# Recognizing a Lysine-Rich Surface on Archaeal Ribosomal Protein L30

An exposed lysine, set in a loop between a second lysine and a valine, gives this binding site its character. It carries a positive charge at the end of a long hydrocarbon chain, so a partner can answer it with acid, with apolar contact, or with both. The target is 50S ribosomal protein L30 from Archaea, a component of the large ribosomal subunit. The binder is a 94-residue helical miniprotein. No structure or binding effect described here was measured; all of them are computed predictions.

Target sequence: MKCIAVVRVRGLFSNPPDVRKTMECLKLKKVNSCNLFADTPQNLGMLNLVRDFVAFGEVSKETVTALLAKRGKSEKGKLSLVSNEKEIAAFAAKAHENPKALVELGISTPFFLSPPAGGYDETKFKYPKGALGRRADMDKLLKAMLRI

Starting binder sequence: GVEEIKERYKERISELSKEFGLDDEDFVDIFQEAADDPDIDLKEFLEMVKAQARANFMEQTGDKEEIKRRVEKFMKKMREIYEEYLEEMKEELS

Predicted complex (target, then binder):
């Protein structure tokens, strides 16, 4: 089971109803919002349905750690302020193994990221020509959006 | 206090967003994130707001020049509001 990160890259003029509904299910209502999913056939099917509007791909445990350290929030507040580095790494390891663990850990989803440093590649085209769809370099994209 | 200031500026951002026909929740959420995270500076806040505003206007019209004009107007007013917020917070924390 692989951990897939998904980021909403673009808005739409005239959203298809099934795309809009799927984006809501993925919690990707805002541009630059990010969520994590296991690579189940069901999740990959939803991601493929919205592939013209998102970037997604496998991410490493180190990237999930950076995501939680920079943008992680719980009921107690921002994770970097209420948890130490070891605790955050442990949360990231559980979420990387199974993204549903975020709910059990009380960590809010989605994550609201900044636009990537240096900008997206062309937002009308799919990877590798542009920003959209399944990407092999998702770790690089997220690091640019976390400004690290 | 600090929380009162944040609530007043949430309302101002909500009012501005509605004035432009935008879903105010999108921009109030971005403001809250920036207000609660000292690592998010003015430049980064505005980049987040601009990306969201462009996306929202694109959902309303396909006219690229109109989108550009609306984004420019919205961002000018949003910058003014956030700069006032930062100044008021500076006074409160001094």
């Amino acid at each position: 089971m692989k951990c897939i990160a998904v980021v909403r890259v673009r808005g739409l003029f005239s959203n298809p109803p099934d795309v809009r509904k799927t984006m809501e299910c993925l919690k990707l209502k805002k541009v630059n919002s990010c969520n994590l999913f296991a690579d189940t056939p069901q999740n990959l099917g939803m991601l493929n349905l919205v592939r013209d509007f998102v970037a997604f791909g496998e991410v490493s445990k180190e990237t999930v750690t950076a995501l939680l350290a920079k943008r992680g929030k719980s009921e107690k507040g921002k994770l970097s302020l209420v948890s130490n580095e070891k605790e955050i790494a442990a949360f990231a390891a559980k979420a990387h193994e199974n993204p549903k663990a975020l709910v059990e850990l009380g960590i809010s989803t989605p994550f609201f990221l900044s636009p990537p440093a240096g900008g997206y590649d062309e937002t009308k085209f799919k990877y590798p020509k542009g920003a959209l769809g399944r990407r092999a370099d998702m770790d690089k994209l997220l690091k640019a959006m976390l400004r690290i | 206090g600090v929380e009162e200031i944040k609530e007043r500026y949430k309302e101002r951002i909500s009012e501005l967003s509605k004035e432009f026909g935008l879903d105010d929740e999108d921009f109030v959420d971005i403001f809250q994130e920036a207000a609660d995270d000292p690592d998010i500076d003015l430049k980064e806040f505005l980049e987040m707001v601009k990306a969201q505003a462009r996306a929202n206007f694109m959902e309303q019209t396909g006219d690229k020049e109109e989108i550009k004009r609306r984004v420019e107007k919205f961002m000018k007013k949003m910058r003014e509001i956030y700069e006032e917020y930062l100044e008021e917070m500076k006074e409160e924390l001094s």

The lysine is target Lys30, with Lys29 and Val31 beside it. Around them lie target Arg71, Lys73, Lys78 and Arg147, all basic, along with Phe112, Ser114 and Pro115. A separate loop presents Leu12 and Phe13.

The binder met this surface mainly with its second and third helices and the loop between them. In helix 2, binder Asp29 formed a salt bridge with Lys30, and Glu33 formed one with Lys73. In the loop, Asp37 paired with Arg71 and Lys78, while Ile40 lay against Arg71. In helix 3, Glu44 engaged Arg71 and Ser114, Glu47 engaged Arg147 and Pro115, Gln52 hydrogen-bonded to the backbone of Val31, and Glu59 rested on Leu12. This design was the first lead.

## E44A

E44A was predicted to be a loss for binding, and the starting design remained the current lead. Binder Glu44, near the start of helix 3, had formed a salt bridge with target Arg71 and both a hydrogen bond and packing contact with Ser114. The model gave no dependable placement for Ala44, so its new contacts cannot be described. Alanine has neither charge nor hydrogen-bonding groups in its side chain, which probably explains the loss.

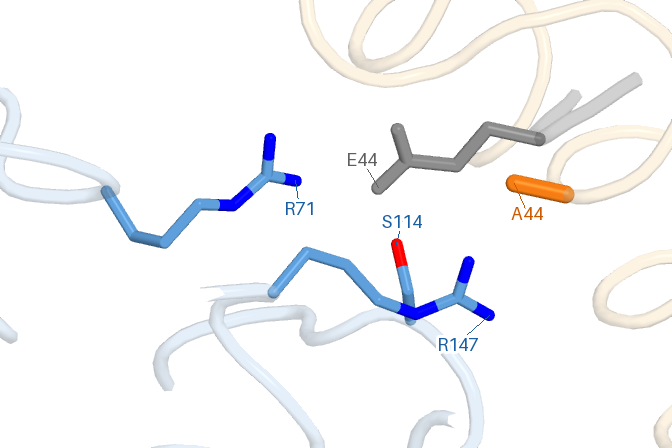
Binder edit E44A, with the old side chain in gray, the new one in orange, and target Arg71, Ser114 and Arg147 in blue. Dashes in these pictures mark polar contacts in a single prediction; a bond that most other predictions lack is treated as absent in the text.

## D26P + D37Q + A51E

The predicted effect of D26P + D37Q + A51E on binding was unfavorable, and the lead did not change. In the lead, binder Asp26 in helix 2 made only marginal contact with target Lys30. Asp37, in the loop after that helix, held salt bridges with Arg71 and Lys78, and Ala51 in helix 3 lay at the edge of Val31, Asn32 and Pro115. None of the three replacements was placed reliably. Glutamine is neutral, so the loss of charge at position 37 may have contributed, but the candidate cannot show which edit did the harm.

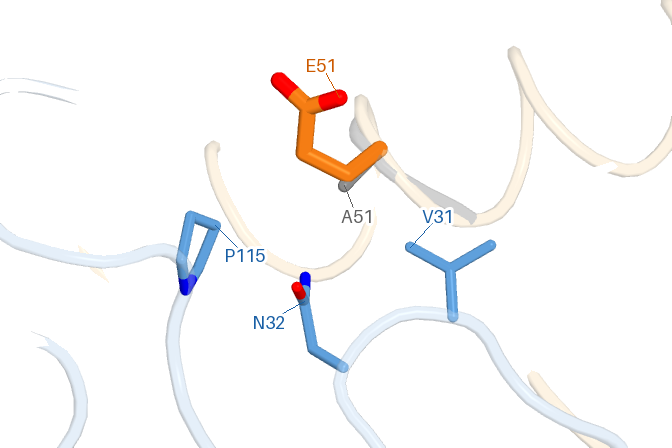
Binder edit A51E, laid onto the earlier design's pose, near target Val31, Asn32 and Pro115.

## D26L

When D26L was modeled, the complex with the target was stabilized, and this candidate became the current lead. Asp26 had only grazed target Lys30, whereas Leu26 packed against both Lys29 and Lys30. Binder Glu59 also gained contact with Phe13, some distance away. The likely reason is that leucine's larger apolar surface can cover the hydrocarbon portions of the lysine side chains.

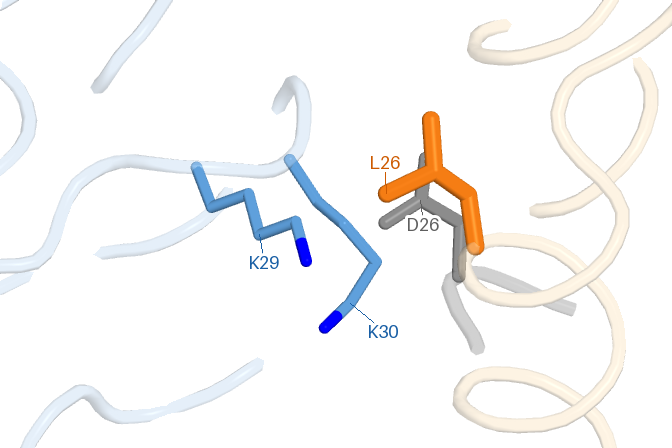
Binder edit D26L beside target Lys29 and Lys30.

## Q52N

Binding was evaluated computationally for Q52N, which neither helped nor hurt to any clear degree; the D26L design stayed in the lead. Binder residue 52 sits in helix 3, facing the lysine loop. Gln52 had hydrogen-bonded to the backbone of target Val31 and packed on that residue. Asn52 kept both contacts and added packing on Lys30, although a salt bridge between binder Glu25 and Lys29 disappeared. Both side chains carry an amide, which fits the retained hydrogen bond and the similar result.

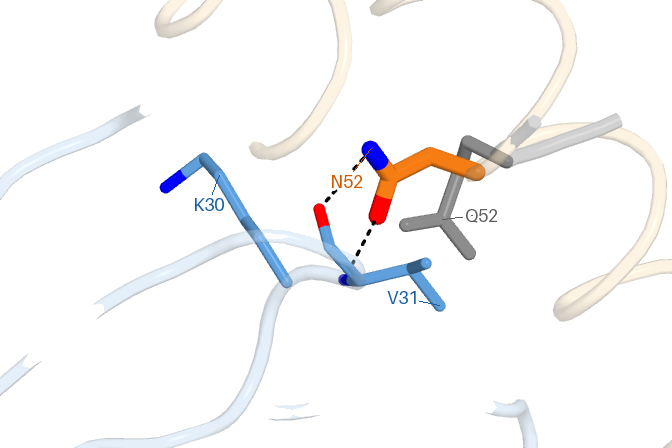
Binder edit Q52N beside target Lys30 and Val31.

## E25Q

E25Q was predicted to be binding-neutral, and the lead was unchanged. Binder Glu25, at the beginning of helix 2, had formed a salt bridge with target Lys29. Gln25, which is similar in size but uncharged, made no steady contact with the target. This ion pair therefore seems to have contributed little in this design, perhaps because it was exposed to water.

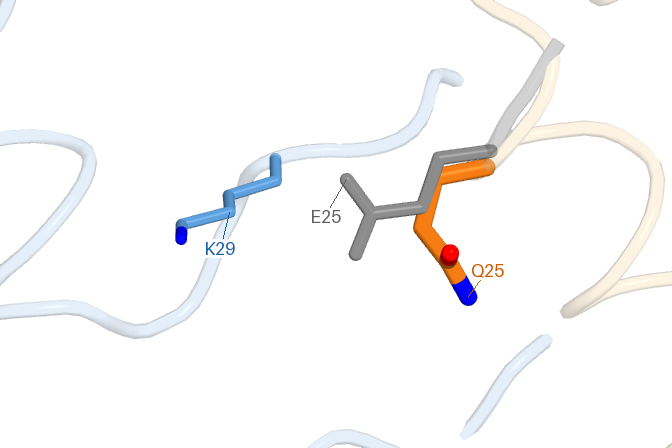
Binder edit E25Q near target Lys29.

## I13V + I30L + Q52N

For I13V + I30L + Q52N, the predicted effect on binding was favorable, and the triple edit was carried forward as the current lead. Binder residue 13, in helix 1, had no steady target contact before or after. Residue 30, in helix 2, packed on target Lys30 both as isoleucine and as leucine. Asn52 again kept its hydrogen bond to the Val31 backbone and packed on Lys30 and Val31. The Glu25 salt bridge with Lys29 and the Glu59 contact with Phe13 were both lost.

The contacts do not explain the gain. Q52N alone had been neutral against the same lead, so the benefit may lie in I13V, I30L or the combination, but it cannot be divided among them.

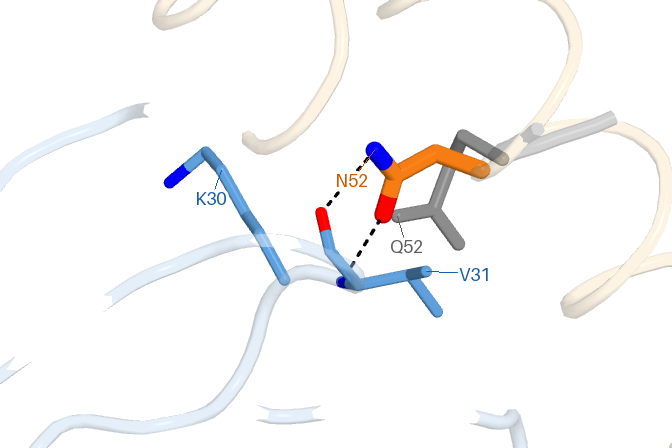
Binder edit Q52N, modeled together with I13V and I30L, beside target Lys30 and Val31.

## E33M

When E33M was modeled, the complex with the target was destabilized by a large margin, so the triple-edit lead stood. Binder Glu33, in helix 2, had combined a salt bridge to target Lys73 with packing on Phe112. Met33 preserved the contact with Phe112 but could not replace the ion pair. The natural inference is that negative charge matters here, and that apolar contact alone does not make up for losing it.

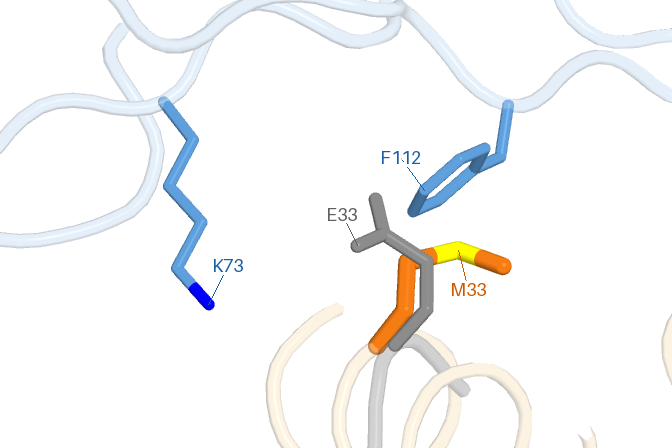
Binder edit E33M near target Lys73 and Phe112.

## S14K

Binding was evaluated computationally for S14K, which neither helped nor hurt appreciably, and the lead was kept. Binder residue 14 lies in helix 1. Neither the small, polar Ser14 nor the long, positively charged Lys14 made steady contact with the target. That absence of contact is probably why the change had so little effect.

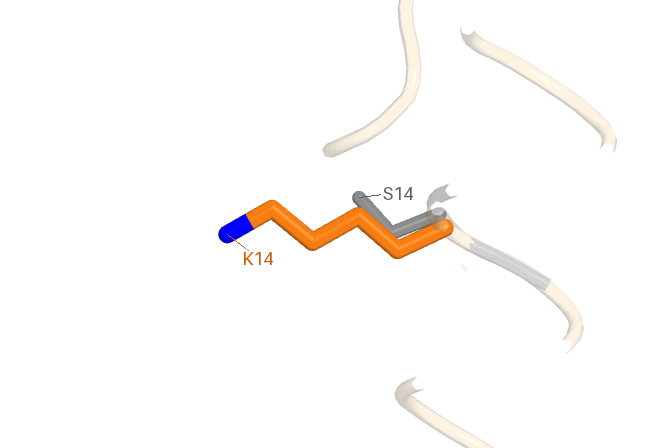
Binder edit S14K, with no target residue close enough to be drawn.

## L26A + I40V + E59A

L26A + I40V + E59A was predicted to be a large loss for binding, and it was not carried forward. In the lead, binder Leu26 packed on target Lys30, and Ile40, in the loop before helix 3, lay against Arg71. Glu59, farther along helix 3, packed on Leu12 and hydrogen-bonded to its backbone. The model did not settle on a trustworthy position for any of the new side chains. All three are smaller than those they replaced, so lost contact area is a reasonable explanation, though the share belonging to each edit is unknown.

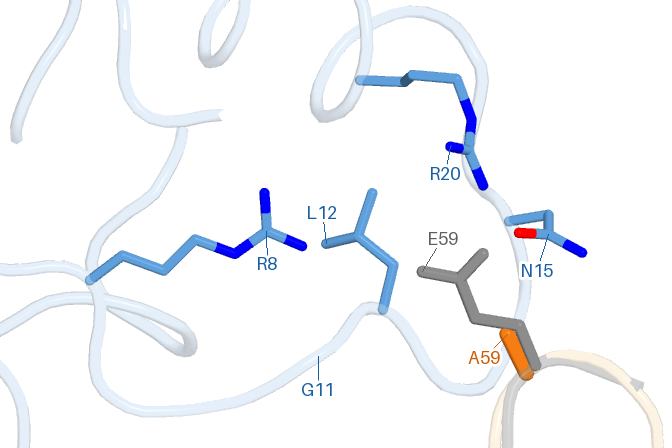
Binder edit E59A, laid onto the earlier design's pose, near target Arg8, Gly11, Leu12, Asn15 and Arg20.

## L26K

The predicted effect of L26K on binding was strongly unfavorable, leaving the lead in place. Binder Leu26 had packed on target Lys30; Lys26 received no reliable placement. A positive charge introduced near Lys29 and Lys30 would be expected to meet electrostatic repulsion, which is the probable cause.

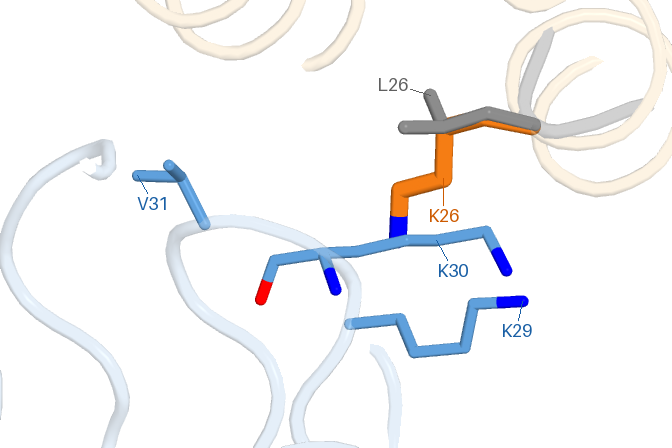
Binder edit L26K, laid onto the earlier design's pose, near target Lys29, Lys30 and Val31.

## L26D

When L26D was modeled, the complex with the target was stabilized, and this candidate became the current lead. The edit returned position 26 to the aspartate of the starting design, now alongside Val13, Leu30 and Asn52. Leu26 had packed on target Lys30. Asp26 kept that packing and added a salt bridge with Lys29, a contact it had not made in the starting design. The added ion pair is a plausible source of the gain, and the contrast with the earlier D26L result suggests that the best residue here depends on its surroundings.

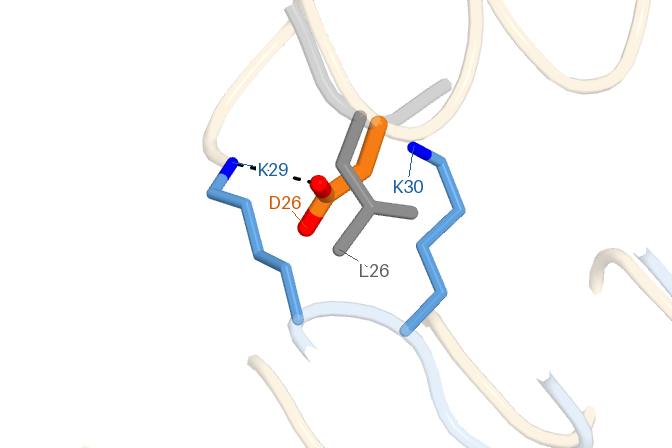
Binder edit L26D beside target Lys29 and Lys30.

## D23E

Binding was evaluated computationally for D23E, which hurt it, and the lead was retained. Binder Asp23, in the loop leading into helix 2, formed a salt bridge with target Lys29. Glu23 has the same charge but made only a marginal contact. Its longer side chain may simply suit this spot less well.

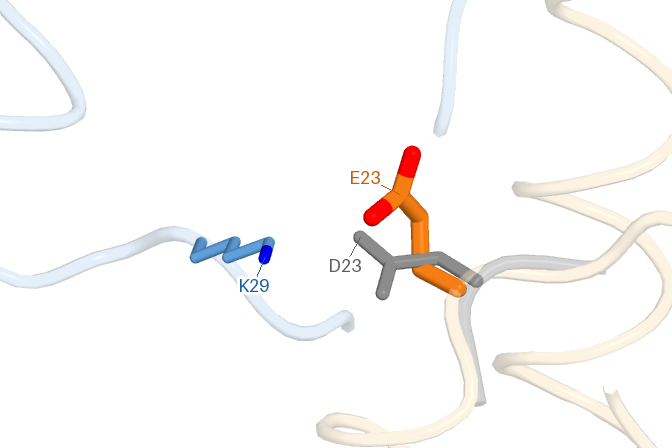
Binder edit D23E near target Lys29.

## K43E

K43E was predicted to be binding-neutral, and the lead did not change. Binder residue 43 is in helix 3, but neither Lys43 nor Glu43 made steady contact with the target. Reversing the charge where nothing is touched apparently mattered little, even though the neighboring Glu44 was engaged.

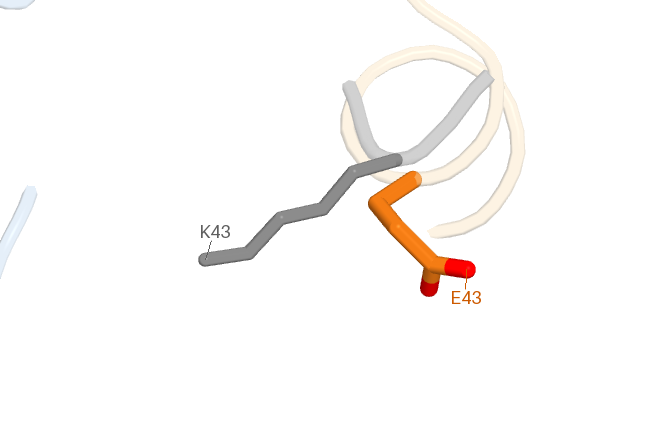
Binder edit K43E, with no target residue close enough to be drawn.

## E11K

For E11K, the predicted effect on binding was null, and the lead was kept. Residue 11, in binder helix 1, had no steady target contact as glutamate or as lysine. Binder Met58 gained packing on target Phe13, but this brought no clear benefit. The distance of residue 11 from the interface probably accounts for the result.

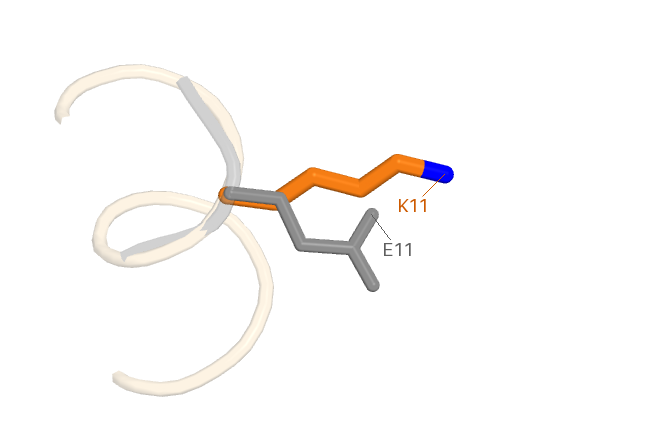
Binder edit E11K, with no target residue close enough to be drawn.

## D23Q + D29S + E44D

When D23Q + D29S + E44D was modeled, the complex with the target was destabilized by a large margin, and the lead stood. Binder Asp23 lost its salt bridge with target Lys29 on becoming glutamine. At position 29 in helix 2, a salt bridge and packing with Lys30 gave way to a hydrogen bond from Ser29. Asp44 paired with Arg147 instead of Arg71 and lost the contacts with Ser114.

Elsewhere, Asp26 lost its contacts with Lys29 and Lys30, while Asp39 gained packing on Lys78. The removal of two negative charges facing the lysines probably contributed, but the three edits cannot be ranked.

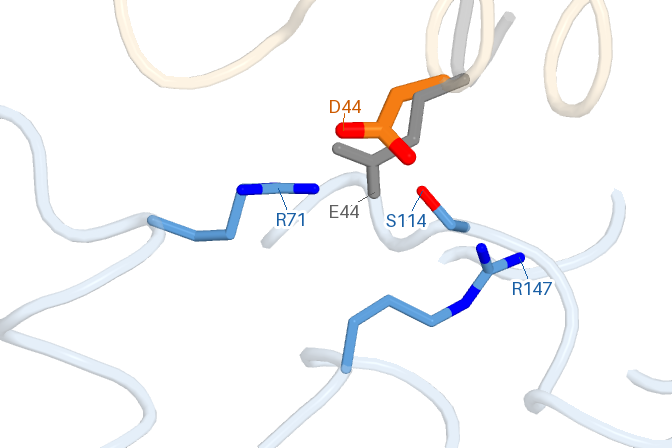
Binder edit E44D near target Arg71, Ser114 and Arg147.

## D26A

Binding was evaluated computationally for D26A, which hurt it, and the L26D design remained in the lead. Ala26 still packed on target Lys30, but the salt bridge from position 26 to Lys29 was gone. Binder Asp23 also lost its salt bridge with Lys29. The loss of negative charge beside Lys29 is the likeliest explanation.

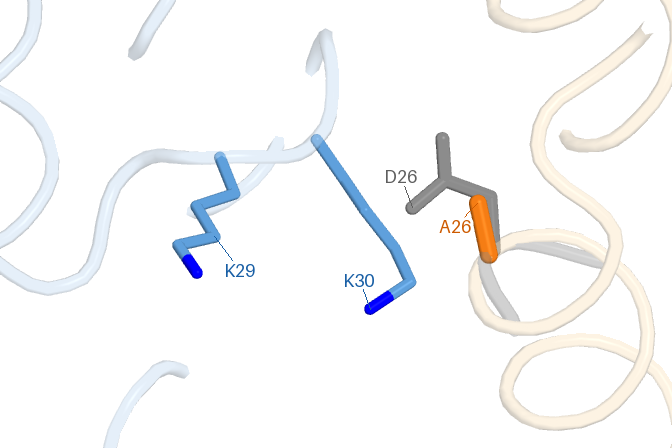
Binder edit D26A near target Lys29 and Lys30.

## The best design

The best design overall was the candidate created by L26D. It differs from the starting binder by I13V, I30L and Q52N, with Asp26 restored, and its predicted binding was far better than the start.

Best binder sequence: GVEEIKERYKERVSELSKEFGLDDEDFVDLFQEAADDPDIDLKEFLEMVKANARANFMEQTGDKEEIKRRVEKFMKKMREIYEEYLEEMKEELS

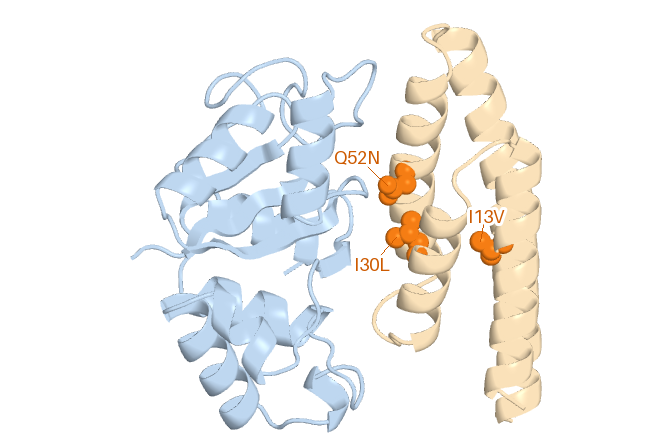
The whole complex, with the target in pale blue, the binder in pale orange, and the side chains that differ from the start as orange spheres.

## What this target wants from a binder

The predictions favor an acidic face toward the basic surface of L30, with each acid suited to its position. Binder Glu33 is the clearest case: it pairs with target Lys73, and methionine was a poor substitute despite keeping the contact with Phe112. Glu44, which reaches Arg71 and Ser114, should also stay, since alanine was worse. Aspartate there appeared only within a poor combination, so its own effect is uncertain.

Near Lys29, the predictions favor aspartate at binder position 23 over the longer glutamate. Position 26 depends on context: leucine improved the starting design, aspartate was better in the later one, alanine was worse than aspartate, and lysine was strongly disfavored. Acid is not needed everywhere, however, as neutralizing Glu25 made no clear difference.

Asp29 and Asp37 make sensible ion pairs and are worth keeping, but they were changed only in combinations. The same caution applies to Ile40 and Glu59, which supply contacts to Arg71 and Leu12. At position 52, either glutamine or asparagine can hydrogen-bond to the Val31 backbone. Leucine at position 30 suits the packing on Lys30, though its separate contribution is unresolved.

The main things to avoid are positive charge facing the lysine loop and the removal of acids that hold well-placed salt bridges. Changes at binder positions 11, 14 and 43, away from the contacts, had little predicted effect.